# A nanobody against a Prevotella diphosphokinase

The target is 2-amino-4-hydroxy-6-hydroxymethyldihydropteridine diphosphokinase, an enzyme of folate biosynthesis, from an unclassified Prevotella. The sequence used may represent a single domain. The site combines helical surfaces rich in acidic and polar side chains with loops that offer hydrophobic ones, and the binder is a nanobody (VHH). Every structure and binding effect described here comes from computation, not measurement.

Target sequence: MDIHNIILSLASNCQQQENLAEAQKRLDQVLFDLNYTEIIWTKPYKCSTSENNNHSTDDCTSPLYVNQLLYARTTLTIEELNSTLKQIEQEMGRTPQAKSHGIVPIDLDLMKYDTTRFHLNDWERPYIKTLLL

Starting nanobody: EVQLVESGGGLVQAGGSLRLSCAASGFTPDIIQTTWYRQAPGKEREWVAAIRDEGKTSYADSVKGRFTISRDNSKNTVYLQMNSLKPEDTAVYYCNVIEPEGDKPLGSYWGQGTQVTVSS

The two are predicted to dock like this:
């Protein structure tokens, strides 16, 4: 069991196309047999489910997310892969300051490693089901 | 500071053999994984073989049975023995190293590559 099949999710809500492309470039350096899905634009979860008080212009001014899945292979362990994903996120500007302003240059999550699934609640989201193939 | 130097490439006739070396310097002793990739002109980079710190090895299907990856701990060097070479093995071969970087996360480093040309 030396080679593992994985699914990653990629998401961005600022400079979305540029950041998605940069993340893909970095992932290409550490994974192999990569297959990226099409992208899907989504509203932030808070905006799509929150009904509340008055809003100034639109019902939500938060930026849209671009979303994509990546099917790939690796010889890294789960821990090593997660550490690599975290490093890419940090290098691409995921800081406490950006997070406090709702800015996500890139969000990379390991969704599946062989038969083991992660982020189980995310698997229920419509955009995830649409991107799975 | 950290350097990877590939060597051992060259021109060889089909059916021949070459042994590539990836010499690592400036690294801590904590290299987790060394990987060989290759890239032919106009093609995407292809994963070839990997060796982990614990000694486990893995190979792409296209090279299984012909290529062997190994490590000499005394020289901090990883080798790729390539036997029964075919013209489709022609490519620039790159060495990649994964190591811990500070606390976390992991660092990934690449060499400059060595050319392998297999003539018919």
């Amino acid at each position: 069991m030396d080679i593992h099949n994985i699914i990653l999710s990629l998401a961005s809500n600022c400079q979305q196309q540029e950041n998605l492309a940069e993340a893909q470039k970095r992932l290409d350096q550490v994974l192999f047999d990569l297959n990226y899905t099409e992208i899907i634009w989504t509203k932030p979860y808070k905006c799509s489910t929150s009904e509340n008080n008055n809003h100034s212009t639109d019902d939500c001014t938060s930026p849209l997310y671009v979303n994509q899945l990546l099917y790939a292979r690796t010889t890294l362990t789960i821990e090593e892969l997660n550490s690599t994903l975290k490093q890419i996120e940090q290098e691409m500007g995921r800081t406490p300051q950006a997070k406090s302003h709702g800015i996500v240059p890139i969000d990379l999550d390991l969704m599946k490693y062989d038969t083991t699934r992660f982020h189980l609640n995310d698997w229920e989201r419509p955009y995830i089901k649409t991107l799975l193939l | 500071e950290v350097q990877l130097v590939e060597s051992g490439g060259g021109l060889v006739q089909a059916g021949g053999s070459l042994r590539l070396s990836c010499a690592a310097s400036g690294f801590t002793p904590d290299i987790i994984q060394t990987t060989w990739y290759r890239q032919a002109p106009g093609k995407e980079r292809e994963w070839v073989a990997a060796i982990r710190d614990e000694g486990k090895t893995s190979y792409a299907d296209s090279v299984k049975g012909r290529f062997t990856i190994s490590r000499d701990n005394s020289k901090n060097t990883v080798y790729l023995q390539m036997n029964s070479l075919k013209p489709e093995d022609t490519a620039v071969y790159y060495c990649n190293v994964i190591e811990p970087e500070g606390d976390k996360p992991l660092g990934s480093y690449w060499g400059q590559g060595t050319q392998v040309t297999v003539s018919s």

Residues are numbered sequentially along each chain, not by an antibody scheme.

In the starting model, the nanobody's framework takes part alongside its complementarity-determining regions (CDRs). Framework Trp47 rests against target Ile3, Phe32 and Thr75, Arg45 hydrogen-bonds to the backbone of target Asp28, and Trp110 both packs against and hydrogen-bonds to target Gln29. Gln33 of CDR1 forms a hydrogen bond with target Thr75. CDR2 reaches the target's N-terminus, Thr75 and Glu80, while CDR3 lies along the helix bearing target Glu80, Ser83 and Gln87.

Each round is compared with the baseline, the best design so far, which is initially the starting nanobody.

## Round 1: K56H/L106F

K56H/L106F gives a far poorer predicted binder, and the baseline stands. Lys56 in CDR2 normally lies against target Asp2 and forms a salt bridge with it. Leu106 in CDR3 packs against target Glu80, while its backbone hydrogen-bonds to target Gln87.

The variant cannot be placed reliably on the target, so its contacts are unknown. Histidine, shorter and mostly neutral, may fail to keep the salt bridge, and a rigid phenyl ring may not fit where leucine does. Either substitution could be responsible.

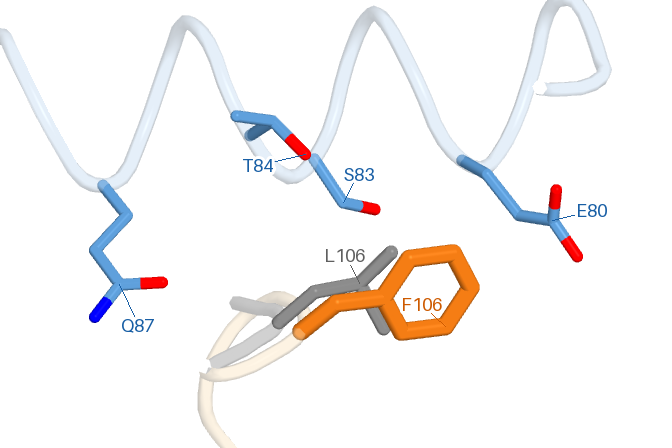
L106F overlaid on the baseline pose near target Glu80, Ser83, Thr84 and Gln87, with the old side chain gray, the new one orange and target residues blue. The close-ups each come from a single predicted structure, whose polar contacts are dashed; some don't hold up in repeat predictions, and the text doesn't count them.

## Round 2: R52N/L106F

With R52N/L106F, predicted affinity is much lower, and the pair is dropped. Arg52 in CDR2 makes a salt bridge with target Glu80 and a hydrogen bond to the backbone of target Thr75. Asparagine has neither its charge nor its reach, and no dependable complex emerges. Phenylalanine again replaces binder Leu106 beside the same glutamate, but its own effect remains unseparated from its partner's.

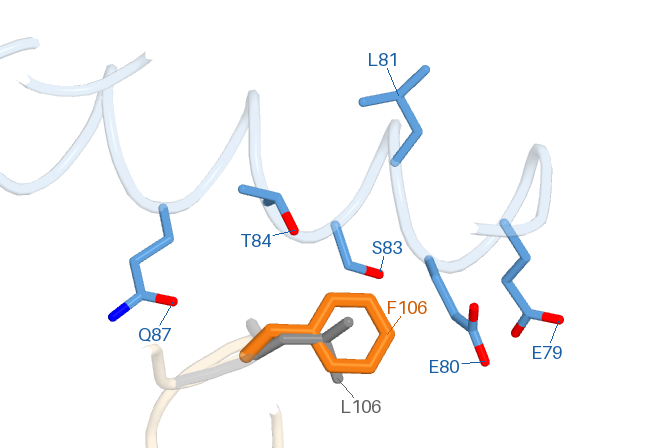
L106F superimposed on the baseline pose, with target Glu79, Glu80, Leu81, Ser83, Thr84 and Gln87.

## Round 3: S58D

S58D alone causes a large predicted loss and is not kept. Ser58 in CDR2 sits against target Ile3, whereas the aspartate variant finds no well-defined position. A plausible reason is that a carboxylate is costly to bury against a hydrophobic side chain, particularly with the negative charge of target Asp2 nearby.

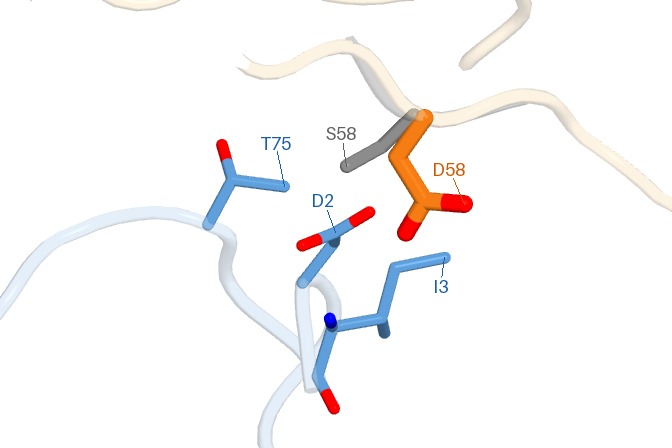
S58D laid onto the baseline pose beside target Asp2, Ile3 and Thr75.

## Round 4: R52V/S108G

The R52V/S108G variant is predicted to bind far more weakly, leaving the baseline unchanged. Valine cannot reproduce the polar bonds from binder Arg52 to target Thr75 and Glu80. Ser108 in CDR3 only grazes target Gln29 and Val30, so the arginine seems the more important removal, although glycine could also loosen the loop. The modelled complex is too uncertain to decide.

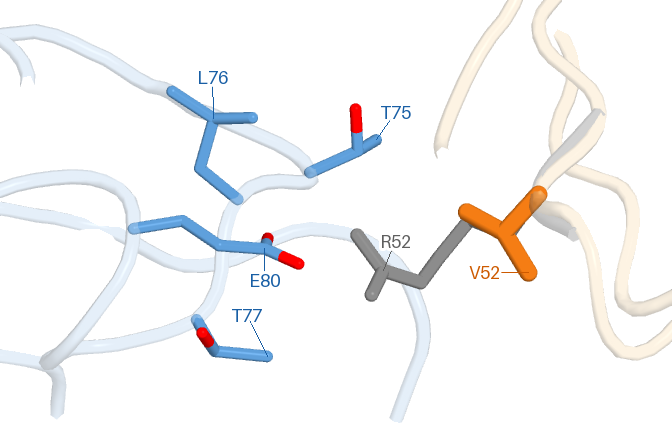
R52V overlaid on the baseline pose, with target Thr75, Leu76, Thr77 and Glu80.

## Round 5: S58R/P105T

The modelled interaction gets much weaker with S58R/P105T, and neither substitution is retained. In the baseline, binder Ser58 meets target Ile3, and Pro105 in CDR3 leans on target Ser83 and Gln87. The variant has no trustworthy binding geometry. Arginine may be too bulky for the serine's place, while threonine removes the ring that constrains the CDR3 backbone.

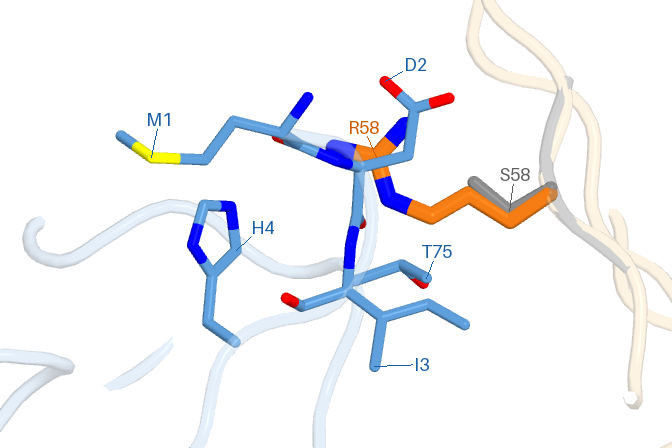
S58R placed on the baseline pose among target Met1, Asp2, Ile3, His4 and Thr75.

## Round 6: R52A/S58T

R52A/S58T produces a large predicted loss and is set aside. Alanine removes the group through which binder Arg52 engages target Glu80 and Thr75. Threonine keeps the hydroxyl of binder Ser58 but adds a methyl branch beside target Ile3. No reliable arrangement is found, and because the milder change accompanies a drastic one, threonine's own suitability stays unknown.

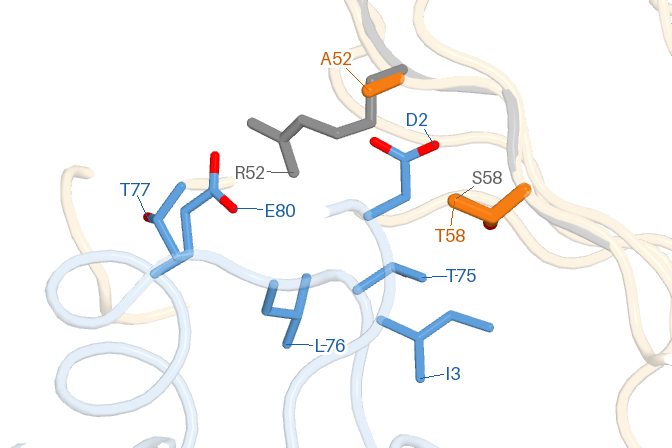
R52A/S58T superimposed on the baseline pose near target Asp2, Ile3, Thr75 and Glu80.

## Round 7: R52E/S58L

R52E/S58L is a poorer predicted binder, so the baseline holds. Glutamate reverses the binder's charge opposite target Glu80, and leucine brings a larger, nonpolar side chain toward target Ile3.

Despite the charge reversal, the predicted loss is less severe than in the preceding rounds. Leucine might compensate through hydrophobic contact, but the variant's placement is too doubtful to support that explanation.

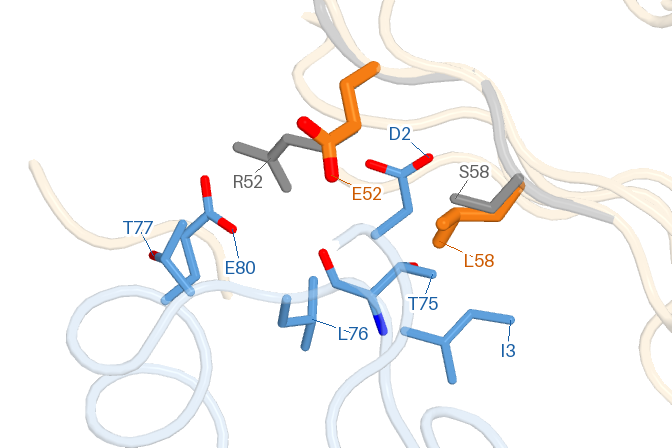
R52E/S58L laid onto the baseline pose, with target Asp2, Ile3, Thr75 and Glu80.

## Round 8: P105E/G107R

Predicted affinity is far lower for P105E/G107R, which is discarded. Binder Pro105 packs against target Ser83 and Gln87, while its CDR3 neighbour Gly107 has no persistent partner. The substitutions introduce charges and replace residues with unusual backbone preferences, so they may reshape the loop. Without a credible model of the complex, neither can be singled out.

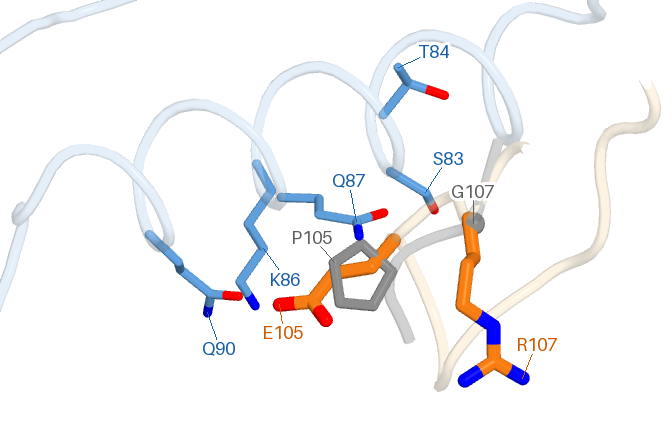
P105E/G107R overlaid on the baseline pose beside target Ser83, Thr84, Lys86, Gln87 and Gln90.

## Round 9: R52S

R52S by itself makes the modelled interaction much weaker, and arginine stays. Serine is uncharged and probably too short to reach target Glu80 or the Thr75 backbone, and the variant settles into no clear binding mode.

This round isolates binder position 52. Together with the asparagine, valine, alanine and glutamate variants, it suggests that the position needs a long, positively charged side chain.

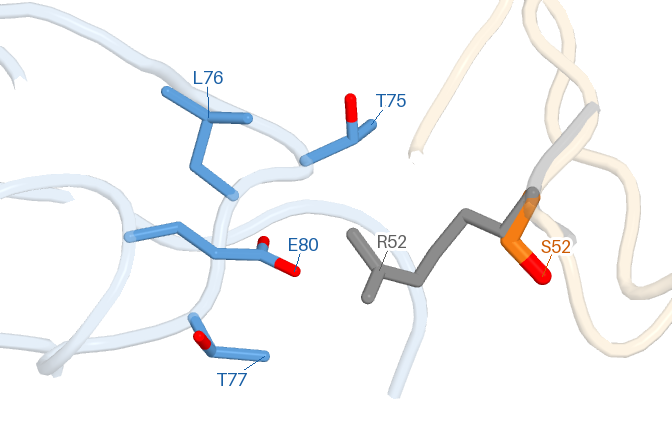
R52S placed on the baseline pose near target Thr75, Leu76, Thr77 and Glu80.

## Round 10: N96S

N96S leaves predicted affinity about the same and is not adopted. Asn96, at the base of CDR3, only brushes target Gln29, and serine makes no lasting contact. Farther along the loop, binder Leu106 shifts its packing from target Glu80 to Thr84, and binder Pro105 loses its packing against target Gln87. These changes appear either to balance or to matter little.

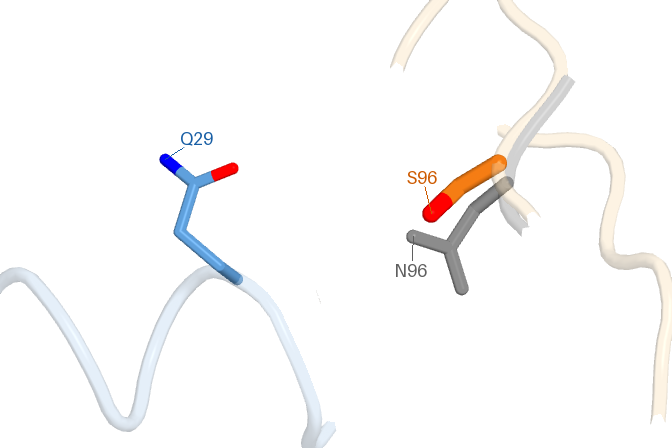
N96S beside target Gln29.

## Round 11: S58R/E101H

S58R/E101H is predicted to bind much more weakly, and the baseline remains. Binder Ser58 contacts target Ile3, while Glu101 in CDR3 only skims target Gln87. The variant's own contacts cannot be assigned with confidence. Arginine at binder position 58 has now accompanied large predicted losses with different partners, which casts suspicion on it without isolating it.

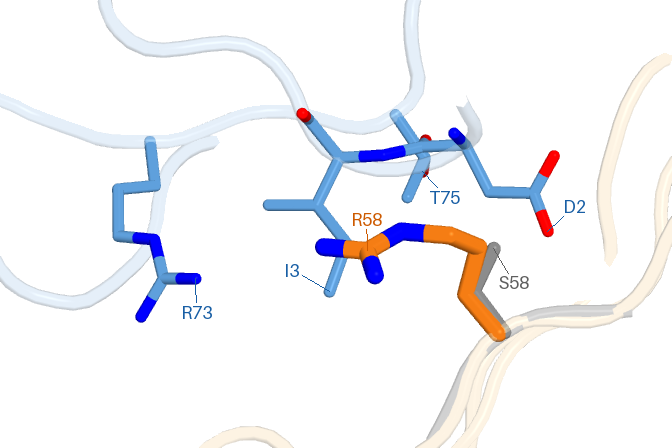
S58R superimposed on the baseline pose, with target Asp2, Ile3, Arg73 and Thr75.

## Round 12: E101T

E101T yields a predicted gain and becomes the baseline. The binder's glutamate has only marginal contact with target Gln87, and threonine has no consistent target contact in this model, so the contacts do not explain the result. One possibility is that removing a negative charge eases the approach to a helix carrying target Glu79, Glu80 and Glu91.

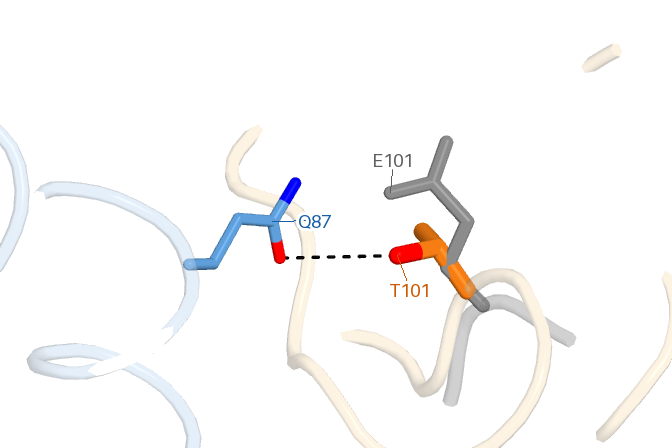
E101T beside target Gln87.

## Round 13: P105G/S108A

Adding P105G/S108A gives a better predicted binder, and both substitutions join E101T in the baseline. Where binder Pro105 packed against target Gln87, glycine only lightly touches Ser83 and Gln87. Binder Ala108, however, packs against target Gln29, which serine merely grazed, and binder Asn96 gains a hydrogen bond to the backbone of that glutamine.

Glycine's flexibility may let CDR3 settle while alanine supplies a small packing surface, but their individual contributions are unresolved.

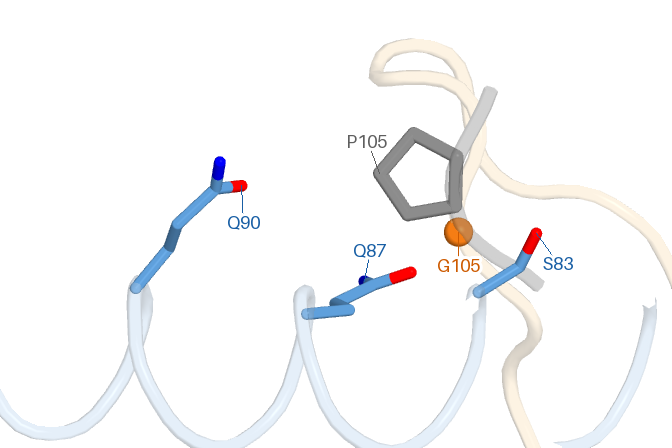
P105G with target Ser83, Gln87 and Gln90.

## Round 14: I98L/G107R

The modelled interaction gets stronger with I98L/G107R, and the pair is carried forward. In CDR3, Ile98 packed against target Val30 and Leu76, which leucine only just reaches. Binder Arg107 forms a salt bridge with target Glu91, where glycine had no steady partner.

CDR2 also shifts its contacts. Binder Arg52 and Lys56 now pack against target Met1, and binder Ser58 hydrogen-bonds to its backbone. Arg52 gives up its bond to the target Thr75 backbone, and Lys56 loses both packing and charge pairing with target Asp2.

The new salt bridge is an attractive explanation, although neither substitution is tested alone. G107R also appeared in round 8, so that predicted loss may reflect P105E or the different loop surrounding the arginine.

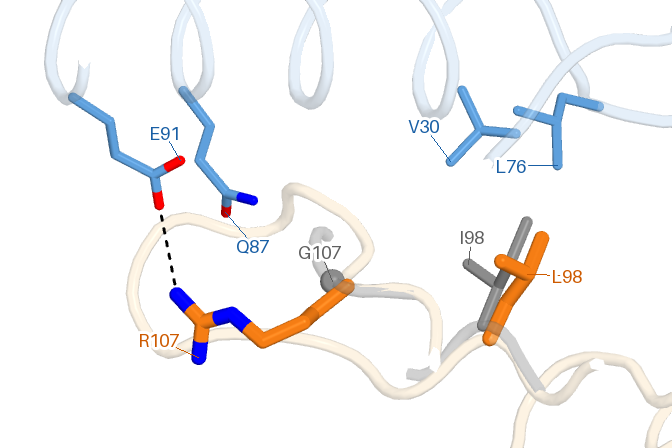
I98L/G107R with target Val30, Leu76, Gln87 and Glu91.

## Round 15: I32L/L106I

I32L/L106I lowers predicted affinity and is not retained. Position 32 in CDR1 makes only glancing contact with target Glu80 as either isomer. At binder position 106, the backbone hydrogen bonds to target Thr84 and Gln87 survive, but isoleucine packs against Thr84 instead of Leu76 and Glu80.

The backbone of binder Asp103 gains a hydrogen bond to target Ser83. Meanwhile, binder Thr101 loses the packing it has by now acquired against target Gln87, and binder Arg107 loses its salt bridge to target Glu91. Isoleucine's branching close to the backbone may displace the loop, though an effect of I32L cannot be excluded.

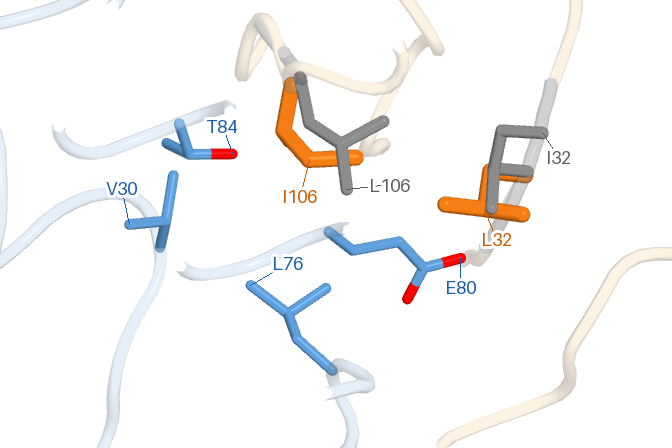
I32L/L106I with target Val30, Leu76, Glu80 and Thr84.

## The resulting design: I98L/E101T/P105G/G107R/S108A

The best design is the baseline from round 14, a far better predicted binder than the starting nanobody, with a confidently modelled interface. All its substitutions lie in CDR3.

Final nanobody: EVQLVESGGGLVQAGGSLRLSCAASGFTPDIIQTTWYRQAPGKEREWVAAIRDEGKTSYADSVKGRFTISRDNSKNTVYLQMNSLKPEDTAVYYCNVLEPTGDKGLRAYWGQGTQVTVSS

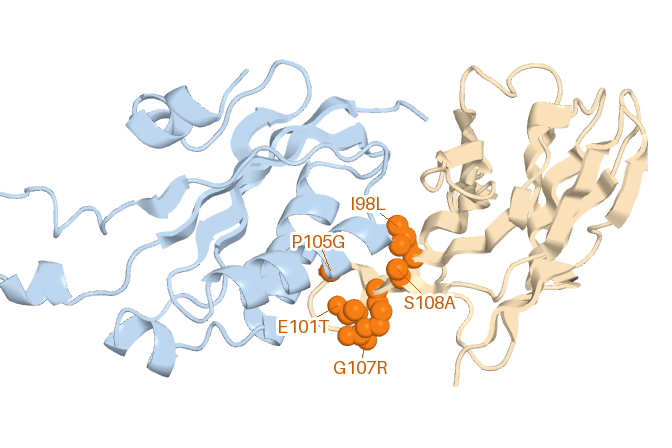
The whole final complex, with the target pale blue, the binder pale orange and the side chains that differ from the start as orange spheres.

## What this target wants from a binder

The predictions favor keeping CDR2 intact. Its clearest preferences are a long cationic side chain at position 52, paired with target Glu80, and a small, neutral serine at 58. Together with binder Lys56 and the Thr57 backbone, these residues engage target Met1. Binder Gln33, Arg45, Trp47 and Trp110 also carry the modelled interface, although alternatives to them are untested.

In CDR3, the predictions favor leucine at 106, packed against target Leu76 and Glu80 with its backbone bonded to Thr84 and Gln87. They prefer neutral threonine to glutamate at binder position 101, where it ultimately hydrogen-bonds to target Gln87. Binder Ala108, against target Gln29, is favored together with a flexible Gly105, and binder Arg107, facing target Glu91, together with Leu98.

The predictions argue most directly against a short, uncharged residue at binder position 52 and aspartate at 58. On the weaker evidence of paired substitutions, they also discourage bulky residues at 58, histidine at 56, threonine or glutamate at 105, and aromatic or beta-branched replacements for Leu106. Overall, they favor positive charges that reach the target's helical glutamates, supported by close packing and no added negative charge.